Student: The target is acylphosphatase: MNEDVRLTAWVRGRVQGVGFRWFTRANALEIGGVVGFALNLDDGRVQVVAEGQRENCHRLLDWLRSADTPGRVDGVTEIWGTPRGGYEGFAIR

The starting nanobody is: QLQLVESGGGLVQAGGSMRLSCAASRNLDDMAMGWHRQAPGKQRELVAKILLEYPLYADSVKGRFTISRDNTKNTVYLQMNSLKVEDTAVYYCAAFDLLTGQKYWGQGTQVTVSS

This is the structural model for those sequences.
Amino acid sequence: MNEDVRLTAWVRGRVQGVGFRWFTRANALEIGGVVGFALNLDDGRVQVVAEGQRENCHRLLDWLRSADTPGRVDGVTEIWGTPRGGYEGFAIR
Amino acid sequence: QLQLVESGGGLVQAGGSMRLSCAASRNLDDMAMGWHRQAPGKQRELVAKILLEYPLYADSVKGRFTISRDNTKNTVYLQMNSLKVEDTAVYYCAAFDLLTGQKYWGQGTQVTVSS
Repeated sequence: MNEDVRLTAWVRGRVQGVGFRWFTRANALEIGGVVGFALNLDDGRVQVVAEGQRENCHRLLDWLRSADTPGRVDGVTEIWGTPRGGYEGFAIR
Repeated sequence: QLQLVESGGGLVQAGGSMRLSCAASRNLDDMAMGWHRQAPGKQRELVAKILLEYPLYADSVKGRFTISRDNTKNTVYLQMNSLKVEDTAVYYCAAFDLLTGQKYWGQGTQVTVSS
């Protein structure tokens, strides 16, 4: 049985004003089966929430840490949990 | 259905410049566009992407290559300056539909940089 999970990640670095949330959405859509959002935080970080199968959410997390992201990622902190539900697609907030 | 056709490749001396063009069969308003390249015996690698106004470049080409697009002409460009022998590769135009997740590739254009 496949069970969905919730990934919450906080991305720090030069990650705002560089298209980071849009590239995150594009990657989530490419992976498929991942819903949630990317949000610019007031402190300069980007928060990424993703719900779906663990493998797919992990692929998104791997991308957040990769050299393929815009700007400059200095680090990613993540937690895993139970899905809240209620998301349609992957939004920019 | 989107078709992508690259042009502008060829032979150029090291230190020279070349501009690649990628003509699309429809408008690009909903597309992230990019250029990839593949040298003989190597994996295809990202060169540049553009999403909205935001470009992203591979480290090996930063400061030398510029990606741009003209949505009124449904065309994406890659301006390549200060070319090096290691830039020799087949260059592919790619599109990613931001609404559907569909990927599209062109057939590629050869760029050969001679010393």

Tutor: Every structure and effect on binding here is a computed prediction, presumably a reasonable guess, but not a measurement.

Student: Numbering sequentially along each chain, the first round is L56K in the binder's CDR2. L56 rests against the target's F23, D68, T69 and P70. Does this improve, impair or maintain binding?

Tutor: It likely impairs binding, so the starting design remains the parent, our best so far. The variant has no reliable predicted placement. Lysine probably brings a charge into a spot suited to a nonpolar side chain.

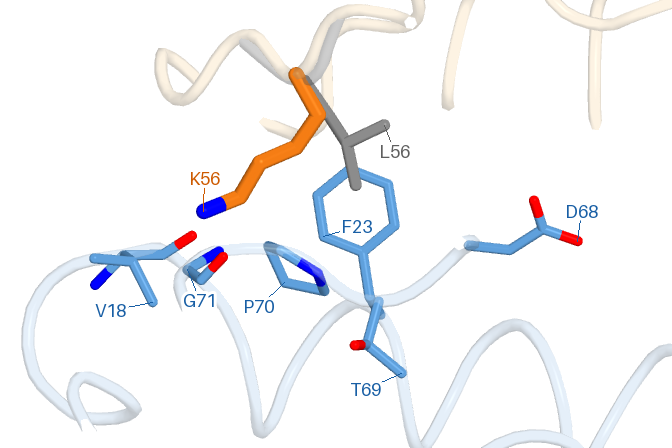
L56K laid onto the parent's pose, with the old side chain gray, the new one orange, and target V18, F23, D68, T69, P70 and G71 blue. Throughout, dashed lines are the polar contacts of just the one model drawn; the text goes by what most predictions agree on, which may be fewer bonds.

Student: Binder L52, also in CDR2, touches the target's W22. Is L52F predicted to hurt binding?

Tutor: No, predicted binding is essentially unchanged, and the parent stays. Phenylalanine also meets W22, so its ring apparently offers little beyond what leucine supplies.

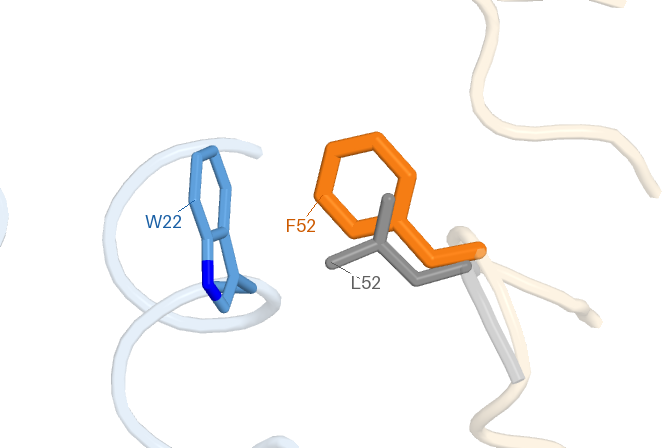
L52F beside target W22.

Student: K49 in CDR2 lies against the target's F23. If K49F were made, would binding suffer?

Tutor: Yes, it is expected to suffer, and no convincing complex emerges. Pairing aromatic rings sounds attractive, but lysine's slender, flexible chain may fit where a rigid ring cannot.

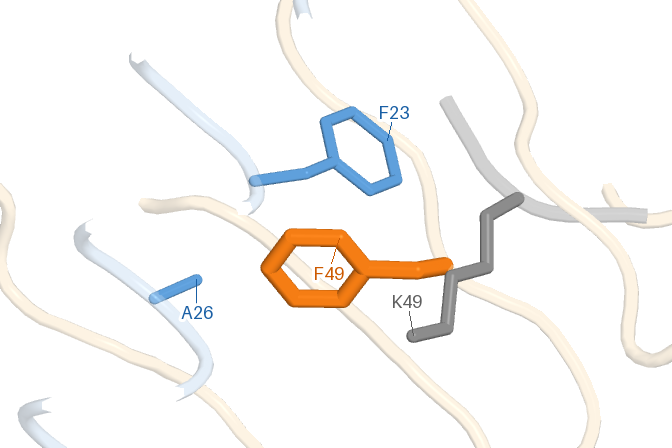
K49F with target F23 and A26.

Student: In CDR3, F96 contacts the target's A26, L29 and E30, while G101 has no steady partner. Would F96W/G101W bind any differently from the parent?

Tutor: Yes, more weakly in the prediction, with its position uncertain. Two tryptophans may be too bulky beside this target helix, though neither can be blamed individually.

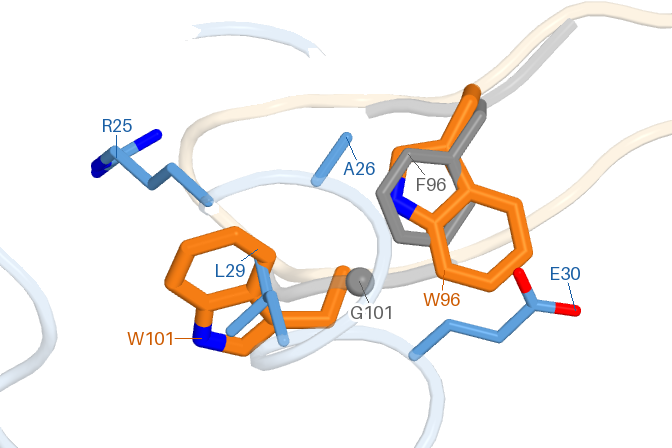
F96W/G101W laid onto the parent's pose, with target R25, A26, L29 and E30.

Student: Binder K49 touches target F23, and binder L51 touches both W22 and F23. Is K49F/L51V likely to gain or lose affinity?

Tutor: It is likely to lose affinity, and it finds no dependable pose. K49F is already unfavorable alone, and shortening residue 51 does not rescue it. Valine's own effect remains unknown.

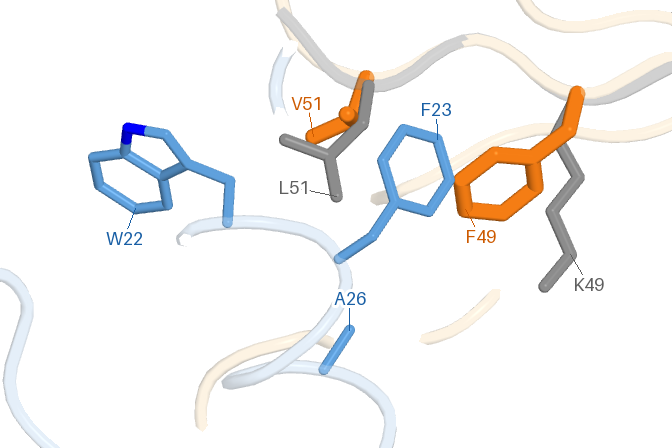
K49F/L51V laid onto the parent's pose, with target W22, F23 and A26.

Student: Back to binder L56, against the target's F23, D68, T69 and P70. Does L56F improve, impair or maintain binding?

Tutor: It likely impairs binding, leaving the docking in doubt. Phenylalanine is nonpolar too, so this spot between a target helix and loop seems to select for size and shape as well.

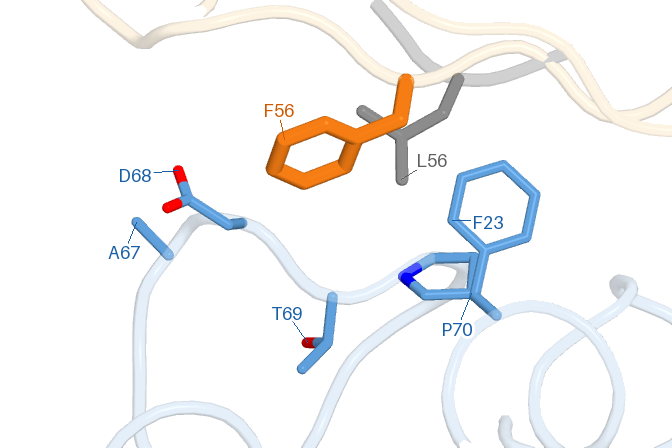
L56F with target F23, A67, D68, T69 and P70.

Student: Y54 in CDR2 lies along the target loop at G17, V18 and G19. Does Y54R hurt binding?

Tutor: Yes, it is predicted to hurt, and no trustworthy contacts can be read. Glycines leave the loop's backbone exposed, and a flat ring plausibly covers it better than a flexible, charged arginine.

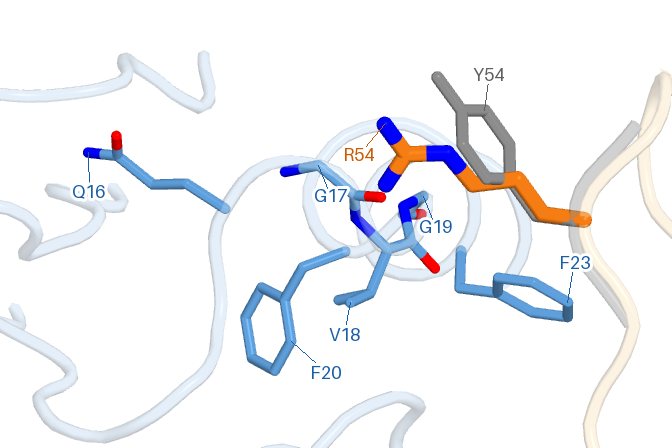
Y54R laid onto the parent's pose, with target Q16, G17, V18, G19, F20 and F23.

Student: Neither D30 nor M31 in CDR1 steadily touches the target. Would D30L/M31V bind any differently from the parent?

Tutor: Yes, it is predicted to bind far more strongly, and it becomes the parent. Binder L30 now reaches target W22, while V31 makes no lasting contact. Binder L98 also picks up the target's W22 and L29, giving up a backbone hydrogen bond to R25. Replacing a charge with a nonpolar group beside tryptophan is a plausible cause, but V31 could help shape the loop, and their effects cannot be separated.

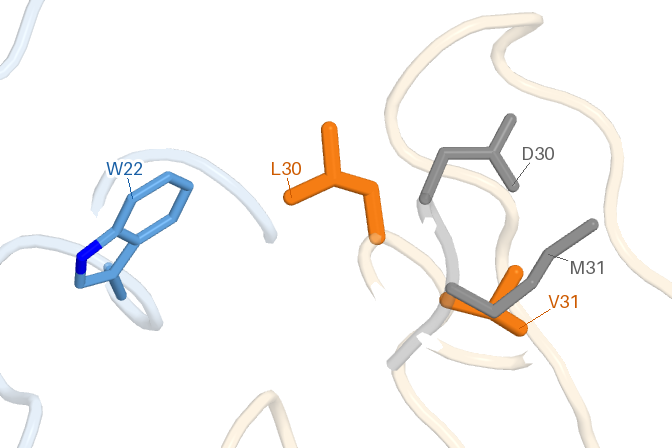
D30L/M31V with target W22.

Student: In this parent, binder L52 still leans on target W22. Is L52I likely to gain or lose affinity?

Tutor: It is likely to lose a great deal, with no clear bound arrangement. Isoleucine matches leucine in size, and the larger phenylalanine is tolerated in the starting design, so the trouble may be branching right next to the backbone.

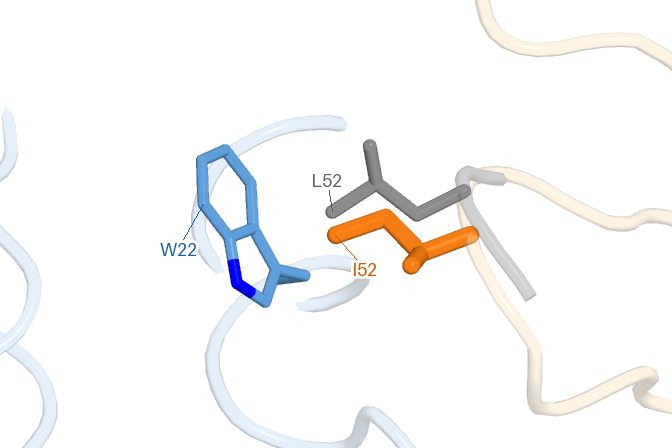
L52I laid onto the parent's pose, beside target W22.

Student: L98 in CDR3 now sits against the target's W22, A26 and L29. Does L98Y improve, impair or maintain binding?

Tutor: It likely impairs binding severely, and the binder cannot be placed with confidence. Leucine appears to fit closely over the small A26, where a long aromatic side chain may lack room.

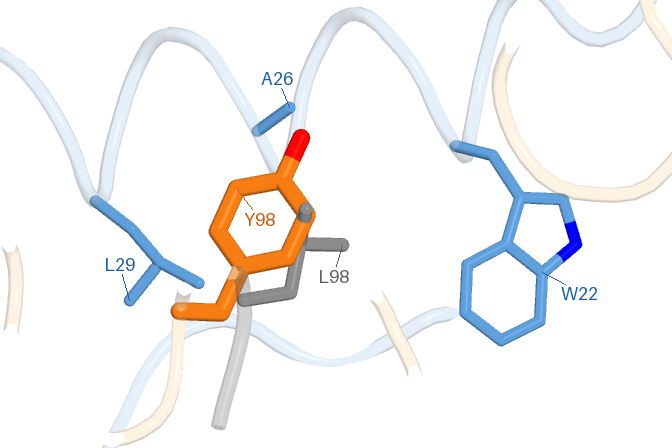
L98Y with target W22, A26 and L29.

Student: P55 in CDR2 only grazes the target's F23 and P70. If P55T were made, would binding suffer?

Tutor: No, predicted binding actually improves, and P55T joins D30L/M31V in the parent. Threonine brushes the same residues just as lightly, so the contacts do not explain the gain. Removing proline's constraint might help the neighboring binder residues settle.

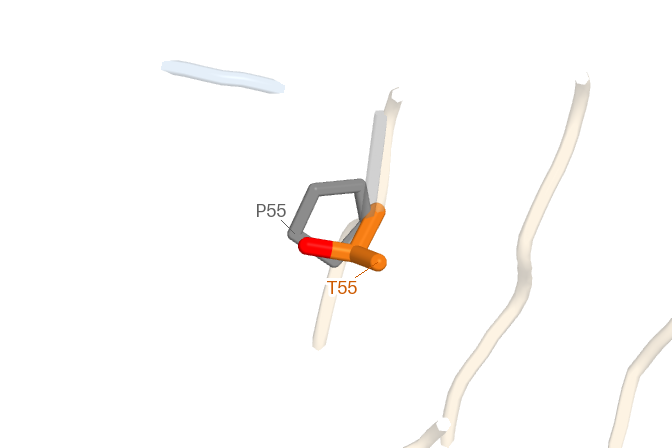
P55T, with no target residue close enough to be drawn.

Student: Binder Y57 has only a glancing contact with target A67, while binder F96 rests on target L29 and E30. Does Y57L/F96Y hurt binding?

Tutor: Yes, modelled binding drops sharply, and no settled pose appears. The added hydroxyl at 96 may be costly to bury, or Y57 may support CDR2. The pair does not tell us which substitution matters.

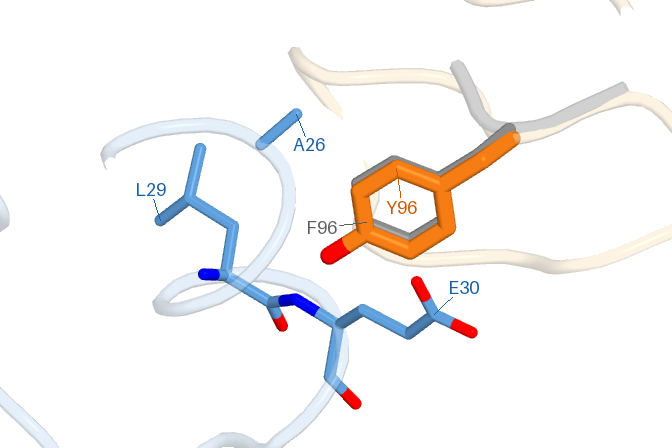
F96Y with target A26, L29 and E30.

Student: Binder L56 still meets the target's F23, D68, T69 and P70. Would L56F, made in the current parent, change binding?

Tutor: Yes, it is computed to bind far more weakly. The ring touches target A67, D68, T69 and P70 but loses F23, and binder L98 loses target L29. The extra bulk may shift the binder off the helix. Leucine is preferred in both backgrounds.

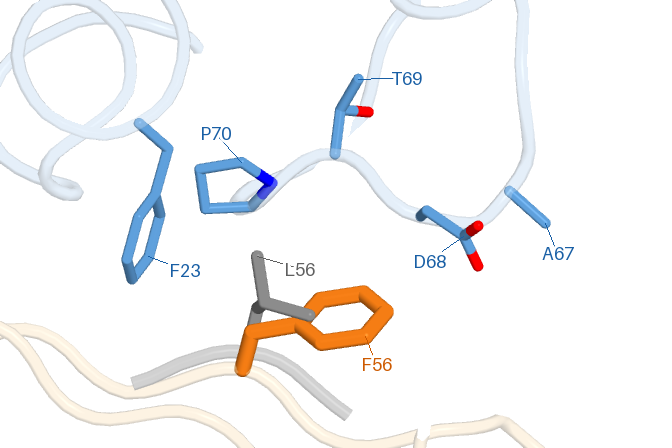
L56F with target F23, A67, D68, T69 and P70.

Student: Binder Y54 now covers the target's V18, G19, W22 and F23. Is Y54H likely to gain or lose affinity?

Tutor: It is likely to lose affinity by a wide margin. Histidine keeps V18, G19 and F23 and even forms a hydrogen bond to the backbone of G19, but it no longer reaches W22. That bond apparently cannot make up for tyrosine's broader packing surface.

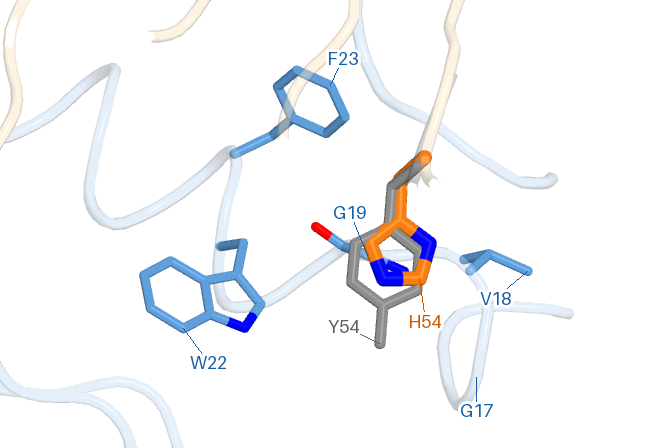
Y54H with target G17, V18, G19, W22 and F23.

Student: Consider binder L52 again, beside target W22. Does L52Q improve, impair or maintain binding?

Tutor: It likely impairs binding. Glutamine still touches W22, perhaps because it lacks isoleucine's early branch, but its polar amide is probably a poorer partner for the ring than leucine or phenylalanine.

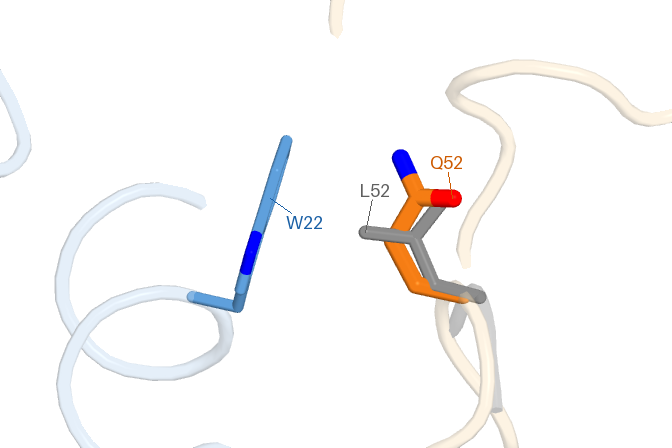
L52Q beside target W22.

Student: Binder L98 nestles among the target's W22, A26 and L29. Does L98F hurt binding?

Tutor: Yes, it is predicted to hurt badly, with no well-defined complex. Phenylalanine lacks tyrosine's hydroxyl and still fares poorly, which points to the ring's size or shape as the shared problem.

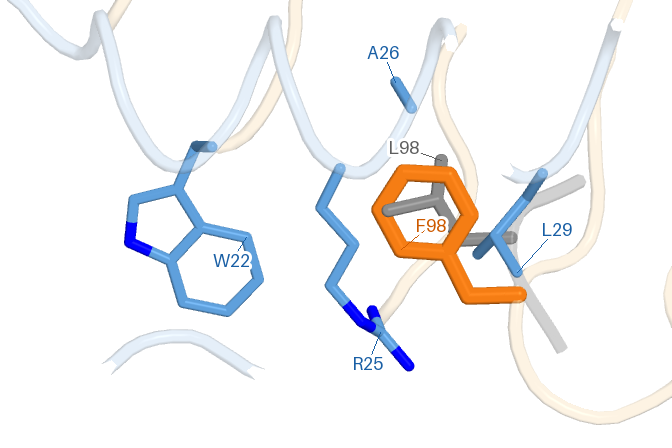
L98F with target W22, R25, A26 and L29.

Student: Binder L51 contacts target W22 and F23, and binder L56 spans target F23 and the D68 to P70 stretch. If L51F/L56F were made, would binding suffer?

Tutor: Yes, it is expected to suffer greatly. F51 keeps only F23, F56 has no stable hold on the target, and binder L98 loses target L29. The rings may push the surfaces apart, but L56F is very damaging alone, so the share due to L51F is unclear.

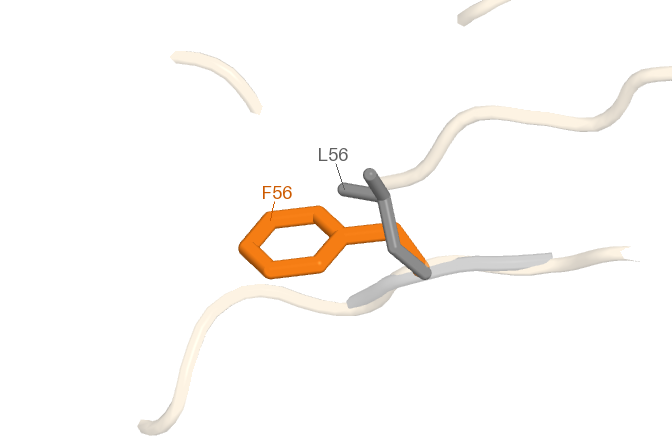
L56F with the parent laid onto the new pose and no target residue near enough to be drawn.

Student: Binder L30 touches target W22, which binder L51 also meets along with F23. Would L30V/L51Y bind any differently from the parent?

Tutor: Yes, far more weakly by prediction, and its placement is unresolved. Valine might fall short of W22, or tyrosine might crowd the helix. Neither substitution appears alone, so both remain possible.

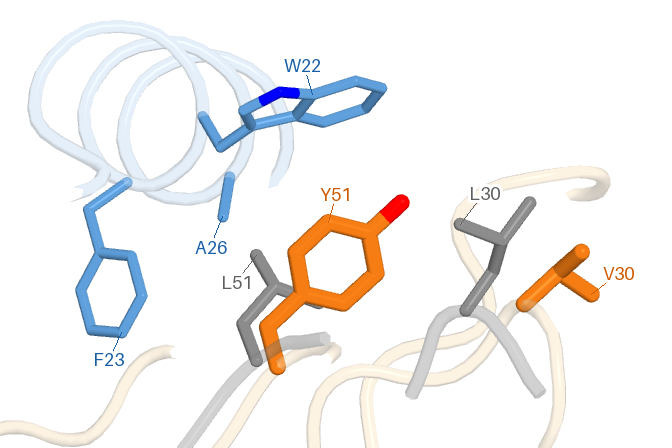
L30V/L51Y with target W22, F23 and A26.

Student: G101 in CDR3 makes no consistent contact with the target. Is G101L likely to gain or lose affinity?

Tutor: It is likely to gain affinity, and the substitution is kept. The new leucine meets target L29, probably extending the nonpolar patch formed by binder F96 and L98. The earlier tryptophan here comes paired with F96W, so that loss does not show that this position needs glycine.

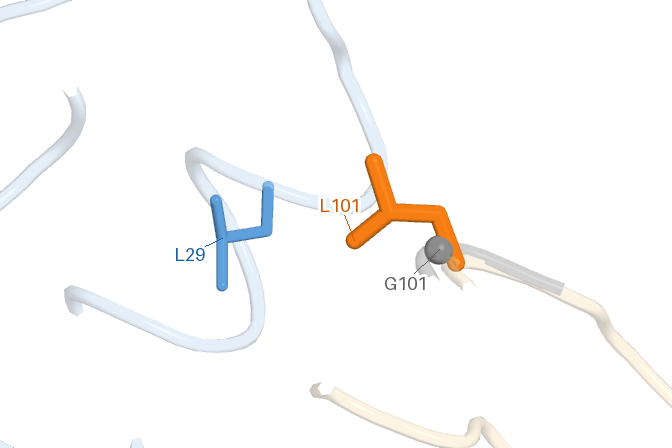
G101L beside target L29.

Student: Which design ranks highest overall?

Tutor: The one carrying D30L/M31V/P55T/G101L, which has a confidently modelled interface and is predicted to bind far better than the start. Its sequence is: QLQLVESGGGLVQAGGSMRLSCAASRNLDLVAMGWHRQAPGKQRELVAKILLEYTLYADSVKGRFTISRDNTKNTVYLQMNSLKVEDTAVYYCAAFDLLTLQKYWGQGTQVTVSS

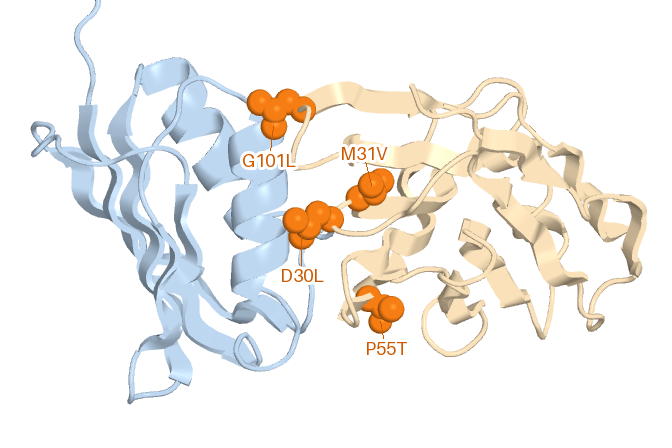
The whole final complex, with the target pale blue, the binder pale orange and the side chains that differ from the start as orange spheres.

Student: What does this target want from a binder?

Tutor: The predictions favor closely fitted nonpolar side chains over the target's helical W22, F23, A26 and L29. Binder leucines at 30, 51, 52 and 98 gather around W22, while F96, L98 and L101 cover L29. Target F23 is met by binder K49, L51, Y54 and L56. Tyrosine at 54 also covers the target's V18 and G19, and leucine at 56 bridges to its D68 to P70 loop. Binder K103 forms a salt bridge with target E30, and framework L46 touches target D68, though no round tests either. Threonine is favored over proline at 55, and valine at 31 accompanies L30.

They disfavor aromatic rings at binder positions 49, 56 and 98, lysine at 56, arginine or histidine at 54, and isoleucine or glutamine at 52, where phenylalanine is tolerated. Changes at 51 and 96 fare poorly too, though only pairs speak to that. Overall, the predictions favor preserving the shapes already fitted to the helix and adding leucines at nearby positions that do not yet touch it.